Q: The target is eukaryotic translation initiation factor 5B: MKAEVAQELKSALSSIRLQERGVFVQASTLGSLEALLEFLRTSSIPYSGIRIGPVVKRDVMKASVMLEHDSQYAVILAFDVKIERDAQDMADHMGVKIFHAN

The starting nanobody, numbered sequentially along its chain, is: QVKLEESGGGLVQAGGSLRLSCAASGSHWEIDNPGWFRQAPGKEREFVADIQSFSHAGYYADSVKGRFTIYRDNYKNTVYLQMNSLKPEDTAVYYCNAVALQDFMGYWGQGTQVTVSS

Predicted complex (target, then binder):
Amino acid sequence: MKAEVAQELKSALSSIRLQERGVFVQASTLGSLEALLEFLRTSSIPYSGIRIGPVVKRDVMKASVMLEHDSQYAVILAFDVKIERDAQDMADHMGVKIFHAN
Amino acid sequence: QVKLEESGGGLVQAGGSLRLSCAASGSHWEIDNPGWFRQAPGKEREFVADIQSFSHAGYYADSVKGRFTIYRDNYKNTVYLQMNSLKPEDTAVYYCNAVALQDFMGYWGQGTQVTVSS
């Protein structure tokens, strides 16, 4: 049962093209993720990583790579997902911005 | 639950190579976004490389780009980090992390030591 859901996610997401430099995007569902990515694409905002799930420390560590490139992209756009307290603390310490919306 | 176990660390001279392995076991559900992180003494854990979510593309920190290659073998359920042209500053404990699609949470391995002597 969970394997079928995982396979569906892989199929739906495999066509997404990620840029080397850009913001990081997380959402709670495939549909909301796709909608957010379309908005970013039409707004000419590049994205370099996507994930479904809550924002955790590893997400912040990855996003912090942009601090060495284009600090404007050291950003996690988090739509309708939980942000773990230790991840928020790390982001504040490192200068990674998390924008949370519903 | 997913359990991750790293191996392949060791002592190597500068300019040398090592290949790290991260074996995922336990759950037969899908893991996604496997990656490598490292922590040198007195420093915070930092991102090294990952395989992008739902993709085969590797994503790398600047300090390792061109020298390290991440890839996975889905048949063996294993993620590898090929480390070439190693430098003393690559010395650290290397940790594997992957996201389980069942709960979308990240899971960490125990770490493997890499020591690069000059």

A: All structures and binding effects here are computed predictions, not measurements.

Q: Should the binder edit F104S be considered a gain-of-binding variant?

A: Yes, it is predicted to gain binding. In CDR3, F104 rests against target L9 and I52, whereas serine only brushes the target from R51 to P54. Binder L101 picks up the contact with L9, so removing the bulky ring may let the loop settle more comfortably. This variant becomes the baseline.

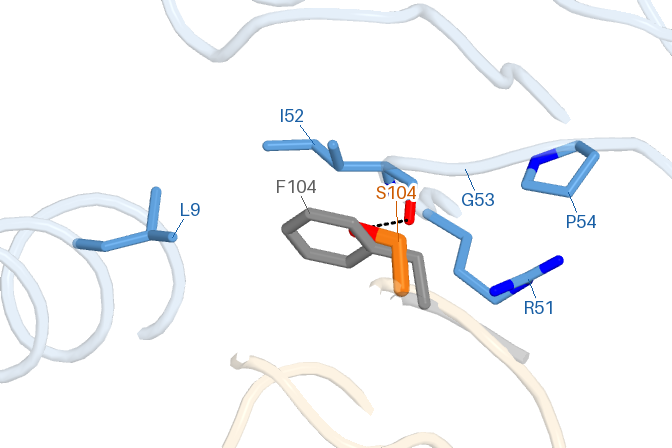
F104S beside target L9 and R51 to P54, with the old side chain gray, the new one orange and target residues blue. These views use one predicted model apiece and draw its polar contacts as dashes; the text follows the consensus of the predictions, so the two can differ.

Q: Would Y59W, L101M and S104P together make the binder better?

A: Probably, yes, by the predictions. In CDR2, Y59 lies against target K62, V65 and M66, and the larger tryptophan also reaches F24 and S48. In CDR3, M101 gives up leucine's contacts with target A6, L9 and K10, while P104 settles against target P54. Binder F54 also gains target L30, L33 and I50. Broader nonpolar packing may outweigh the salt bridges lost to target K10 and R58, though no single edit can take the credit. All three carry into the baseline.

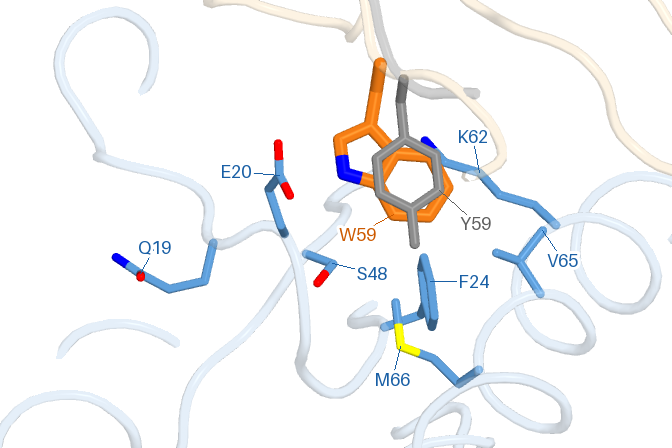
Y59W beside target F24, S48, K62, V65 and M66.

Q: Does the W59T variant outperform the baseline at binding?

A: No, it underperforms in the predictions. Threonine merely grazes target K62, leaving the rest of tryptophan's patch uncovered, and binder F54 loses target S14 and L30. This largely nonpolar surface seems to need a broad side chain, so W59 stays.

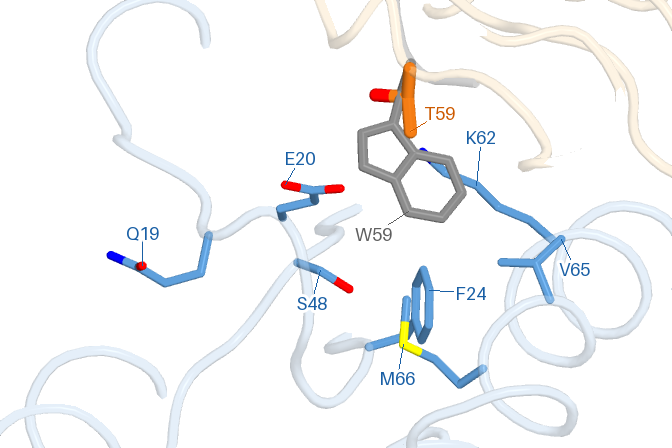
W59T beside target F24, S48, K62, V65 and M66.

Q: Do F54N, S55N and P104H make this a better binder?

A: No, a worse one is predicted. F54 in CDR2 nestles among target L13, S14, L30, L33 and I50, but asparagine only skims S14, and N55 has no lasting partner. H104 adds hydrogen bonds with target R51 and I52, which apparently cannot make up for the lost hydrophobic packing. The edits are dropped, their separate effects unknown.

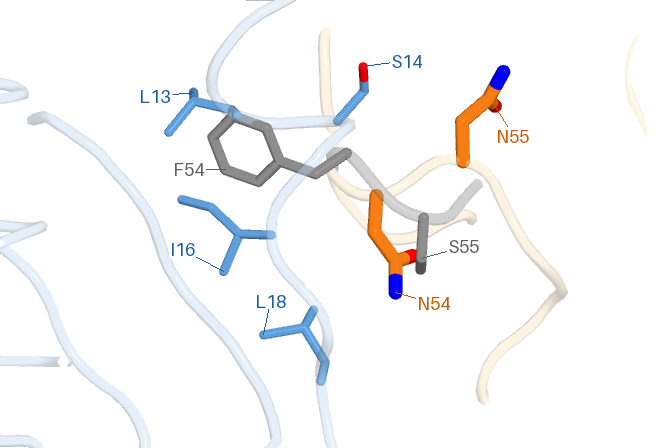
F54N and S55N near target L13, S14, I16 and L18, with the old binder laid onto the new pose.

Q: Should A98T be considered a gain-of-binding variant?

A: No, the predicted effect is neutral. Alanine and threonine at this CDR3 position both sit just within reach of target R58, so the added hydroxyl and methyl seem to find little to do. The baseline keeps A98.

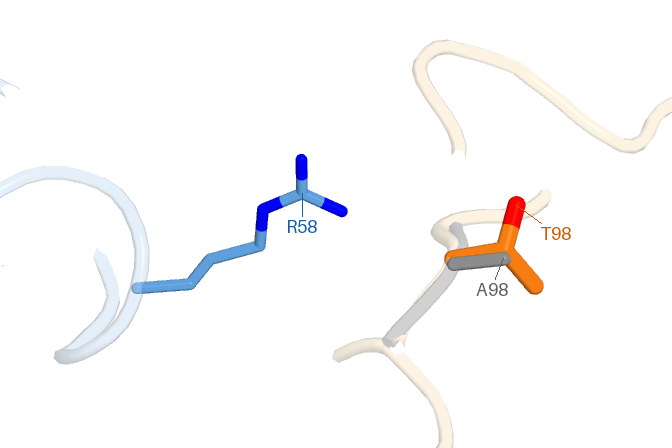
A98T beside target R58.

Q: Would V99L make the binder better?

A: Probably not; predicted binding looks unchanged. The longer CDR3 side chain turns light contact with target R51 and R58 into real packing, but binder Q52 loses target L18 and its hydrogen bond to the S48 backbone. These changes may cancel, and V99 stays.

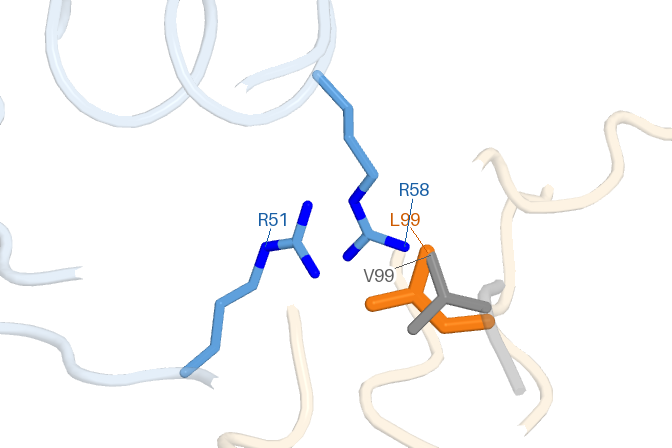
V99L beside target R51 and R58.

Q: Does the variant with D50G, S53D and F54I outperform the baseline?

A: No, it is predicted to underperform badly. These CDR2 edits remove D50's salt bridge to target K62, put a charge where S53 skirts target I50 and R51, and replace the F54 ring with a smaller, branched group. The variant has no reliable modelled position on the target, so its contacts are unknown, and it is set aside.

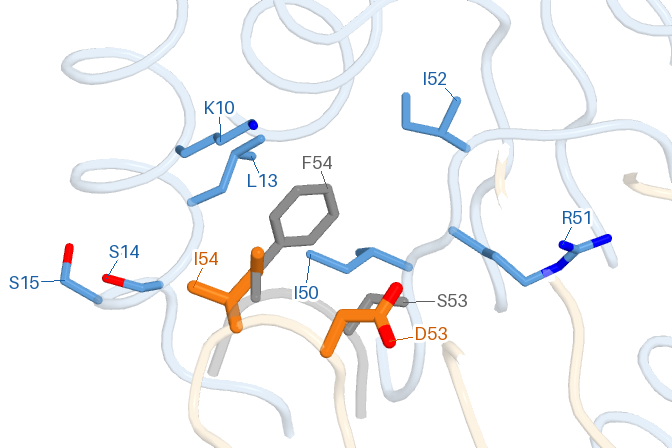
F54I and S53D near target L13, S14, I50 and R51, with the variant laid onto the earlier design's pose.

Q: Does D50G alone make this a better binder?

A: No, a far worse one by prediction. D50 lies against target K62 and pairs with its positive charge, while glycine holds no stable contact. Binder N33 and W59 form new hydrogen bonds with K62, but these appear to be poor substitutes for the carboxylate. This edit alone could account for the previous step's large loss, though that does not clear its companions. D50 stays.

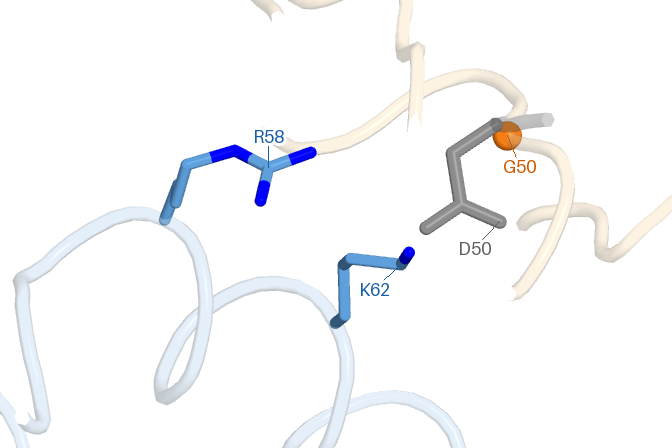
D50G beside target R58 and K62.

Q: Should Q52W with W59Q and P104D be considered a gain-of-binding variant?

A: No, predicted binding falls sharply. In the baseline, Q52 in CDR2 touches target L18 and hydrogen-bonds to K62 and the S48 backbone. Tryptophan may be too bulky for that role, while the other edits put polar groups where W59 and P104 provide packing. No trustworthy pose emerges to separate these explanations, and the baseline stands.

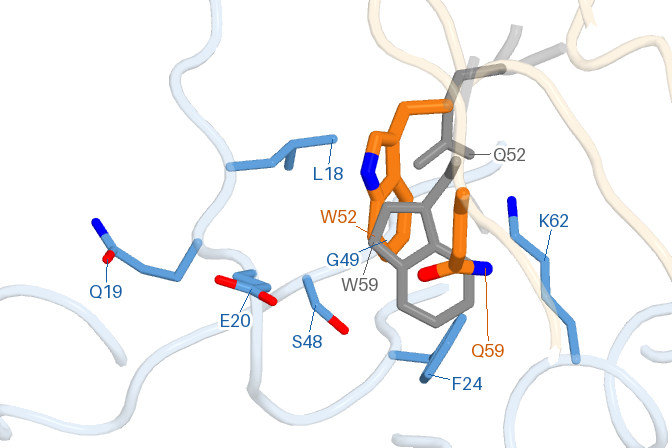
Q52W and W59Q near target L18, F24, S48 and K62.

Q: Would Q52S, F54R and M105G make the binder better?

A: Probably not; it looks far worse in the predictions. Serine has less reach than Q52, arginine brings charge to F54's hydrophobic site, and glycine removes the CDR3 side chain that meets target V56 and E84. Any of these could hurt, but the complex is too uncertain to show new contacts. None is kept.

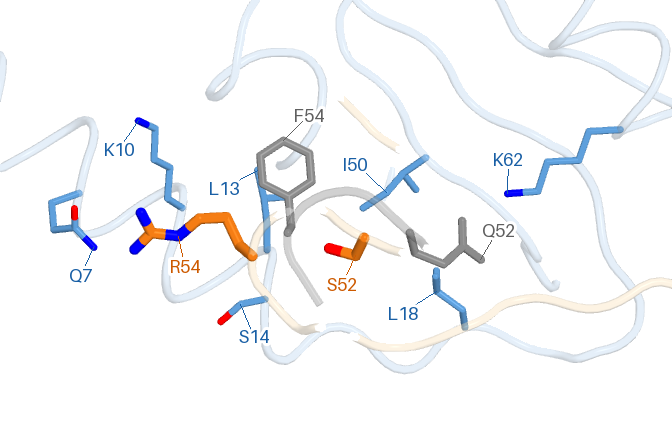
F54R and Q52S near target L13, S14, L18, I50 and K62, with the variant laid onto the earlier design's pose.

Q: Does the variant with P34D, G35A and W59Y outperform the baseline?

A: No, its computed binding is far weaker. P34 and G35 in CDR1 lightly touch target R58; A35 still does, but D34 has no steady partner. Y59 retains tryptophan's contacts apart from target S48. Binder N33 loses its backbone hydrogen bond to target R58, and binder Q52 lets go of target L18 and S48, suggesting a disturbance beyond the edited sites. The baseline is unchanged.

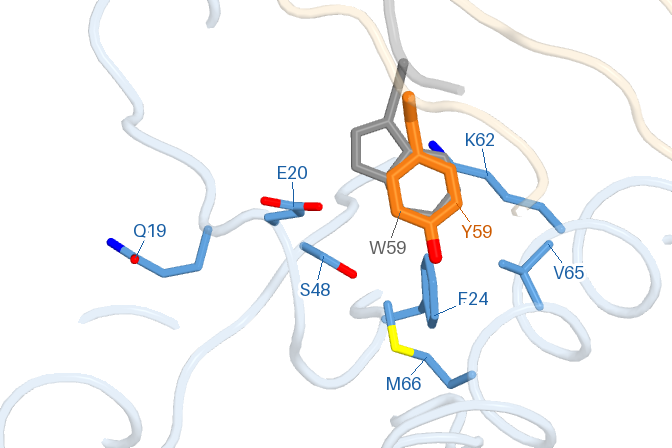
W59Y beside target F24, S48, K62, V65 and M66.

Q: Does P34Q make this a better binder?

A: No, a much worse one is expected. Glutamine grazes target R58 just as proline does, yet binder N33 and Q52 lose the same contacts as in the previous step. Proline restricts the backbone, so P34 plausibly holds a shape that positions other residues. It stays, and shows how a residue with little direct contact can still matter.

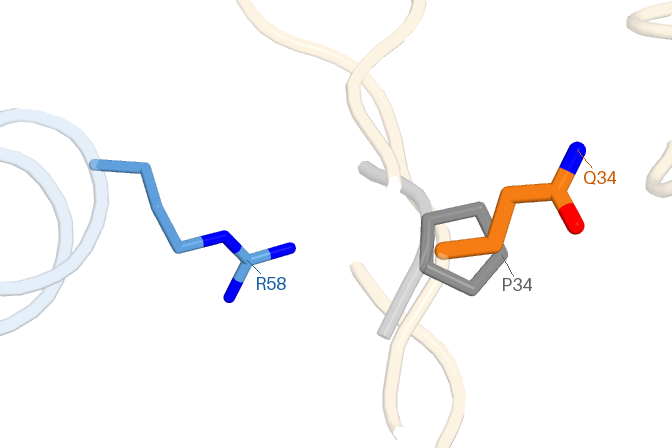
P34Q beside target R58.

Q: Should A98G be considered a gain-of-binding variant?

A: No, modelled binding is about the same. Glycine keeps alanine's faint contact with target R58, and a new salt bridge from binder D50 to R58 brings no evident benefit. Together with A98T, this suggests that the position tolerates various small residues. A98 remains.

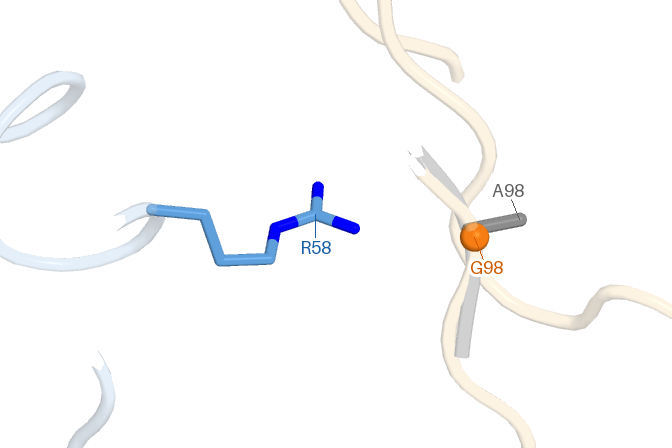
A98G beside target R58.

Q: Would Q52H, F54R and W59V make the binder better?

A: Probably not; the prediction is far worse, and the edits are dropped. They alter Q52's hydrogen-bonding group, put a charge in place of F54 and shrink W59. With no dependable pose, the cause is an inference, but removing aromatic rings from both hydrophobic patches is a likely contributor.

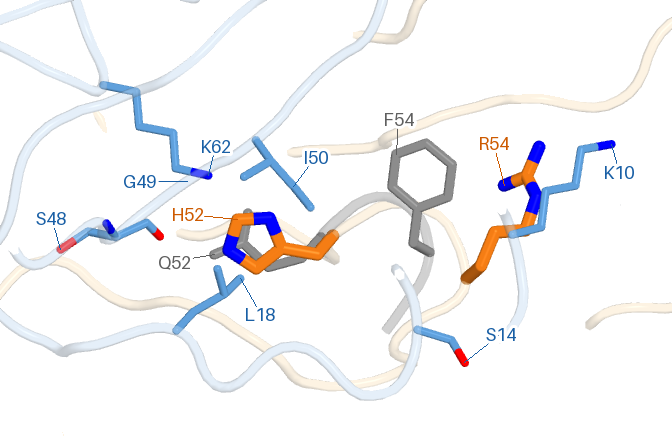
F54R and Q52H near target S14, L18, S48, I50 and K62.

Q: Does the N33H variant outperform the baseline?

A: No, they are predicted to perform alike. In CDR1, N33 hydrogen-bonds to target R58 through both backbone and side chain. Histidine keeps the backbone bond, leans on target R51 and bonds to the backbone of target I50. Salt bridges to target K10 and R58 return, but binder F54 loses target S14, L30 and L33. It looks like an even trade, and N33 stays.

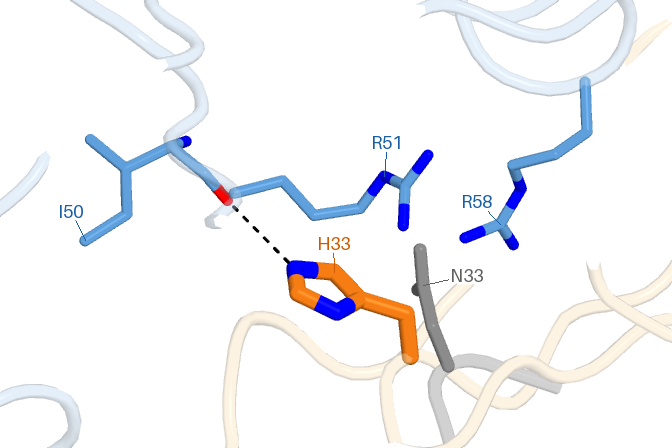
N33H beside target I50, R51 and R58.

Q: Do P34D, F54I and P104W make this a better binder?

A: No, a far worse one is predicted. They remove the proline that may shape CDR1, reduce the side chain facing target L13, L30 and L33, and add bulk where P104 meets target P54. The variant cannot be placed with confidence, so the blame cannot be divided. It is not carried forward.

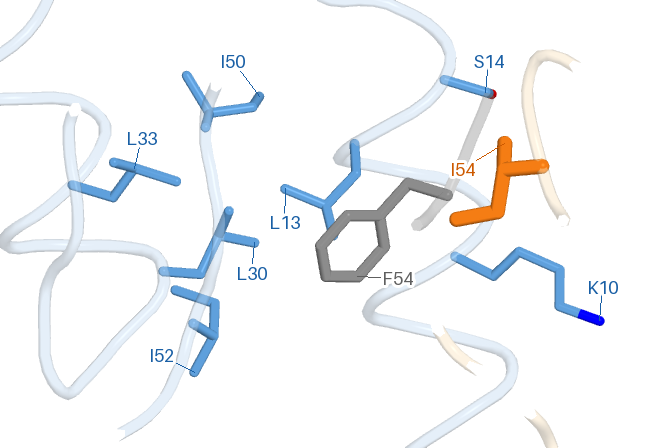
F54I beside target L13, S14, L30, L33 and I50.

Q: Should N33R with S53T and S55F be considered a gain-of-binding variant?

A: No, it shows a large predicted loss. R33 keeps the backbone hydrogen bond and gains a salt bridge with target D59, but brings positive charge close to target R51 and R58. In CDR2, T53 brushes target L13 and S14 instead of I50 and R51, and F55 presses on S14, which serine only grazes. Binder F54 loses target L30 and L33. Repulsion and disturbed packing may both contribute, and the baseline stands.

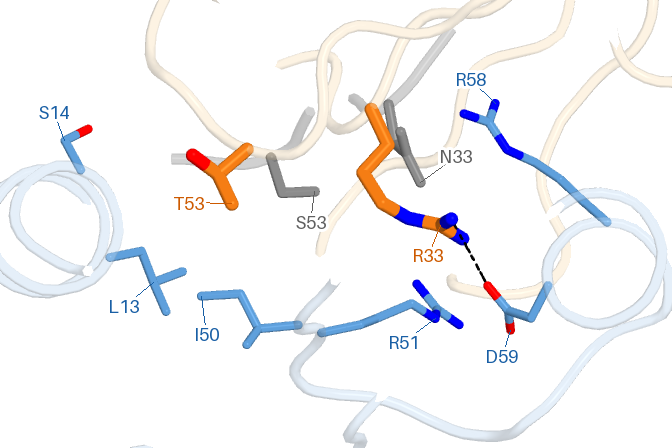
N33R and S53T near target L13, S14, R51, R58 and D59.

Q: Which design is best overall?

A: The one from the second step, which differs from the start by Y59W, L101M and F104P. Its predicted binding is far better than the start's, and its interface is modelled with confidence.

Its sequence is: QVKLEESGGGLVQAGGSLRLSCAASGSHWEIDNPGWFRQAPGKEREFVADIQSFSHAGWYADSVKGRFTIYRDNYKNTVYLQMNSLKPEDTAVYYCNAVAMQDPMGYWGQGTQVTVSS

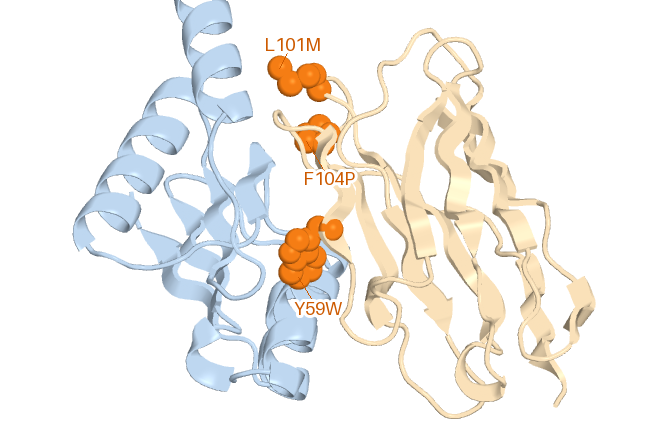
The whole final complex, with the target pale blue, the binder pale orange and side chains that differ from the start as orange spheres.

Q: What does this target want from a binder?

A: The predictions favor aromatic side chains on two hydrophobic patches: binder F54 against target L13, L30, L33 and I50, and binder W59 across target F24, V65 and M66. They also favor an acidic D50 and a hydrogen-bonding Q52 facing target K62, with binder N33 and N97 bonding to target R58 and proline at binder position 34. Single edits support P34, D50 and W59, while the case for Q52 and F54 rests on contacts and combined edits.

At binder position 104, the predictions lean toward a compact serine or proline, and modest changes at 98 and 99 make little difference. They argue against shrinking W59, stripping D50 of its side chain or replacing P34. Less certainly, they also discourage polar residues at binder position 54 and added positive charge beside target R51 and R58.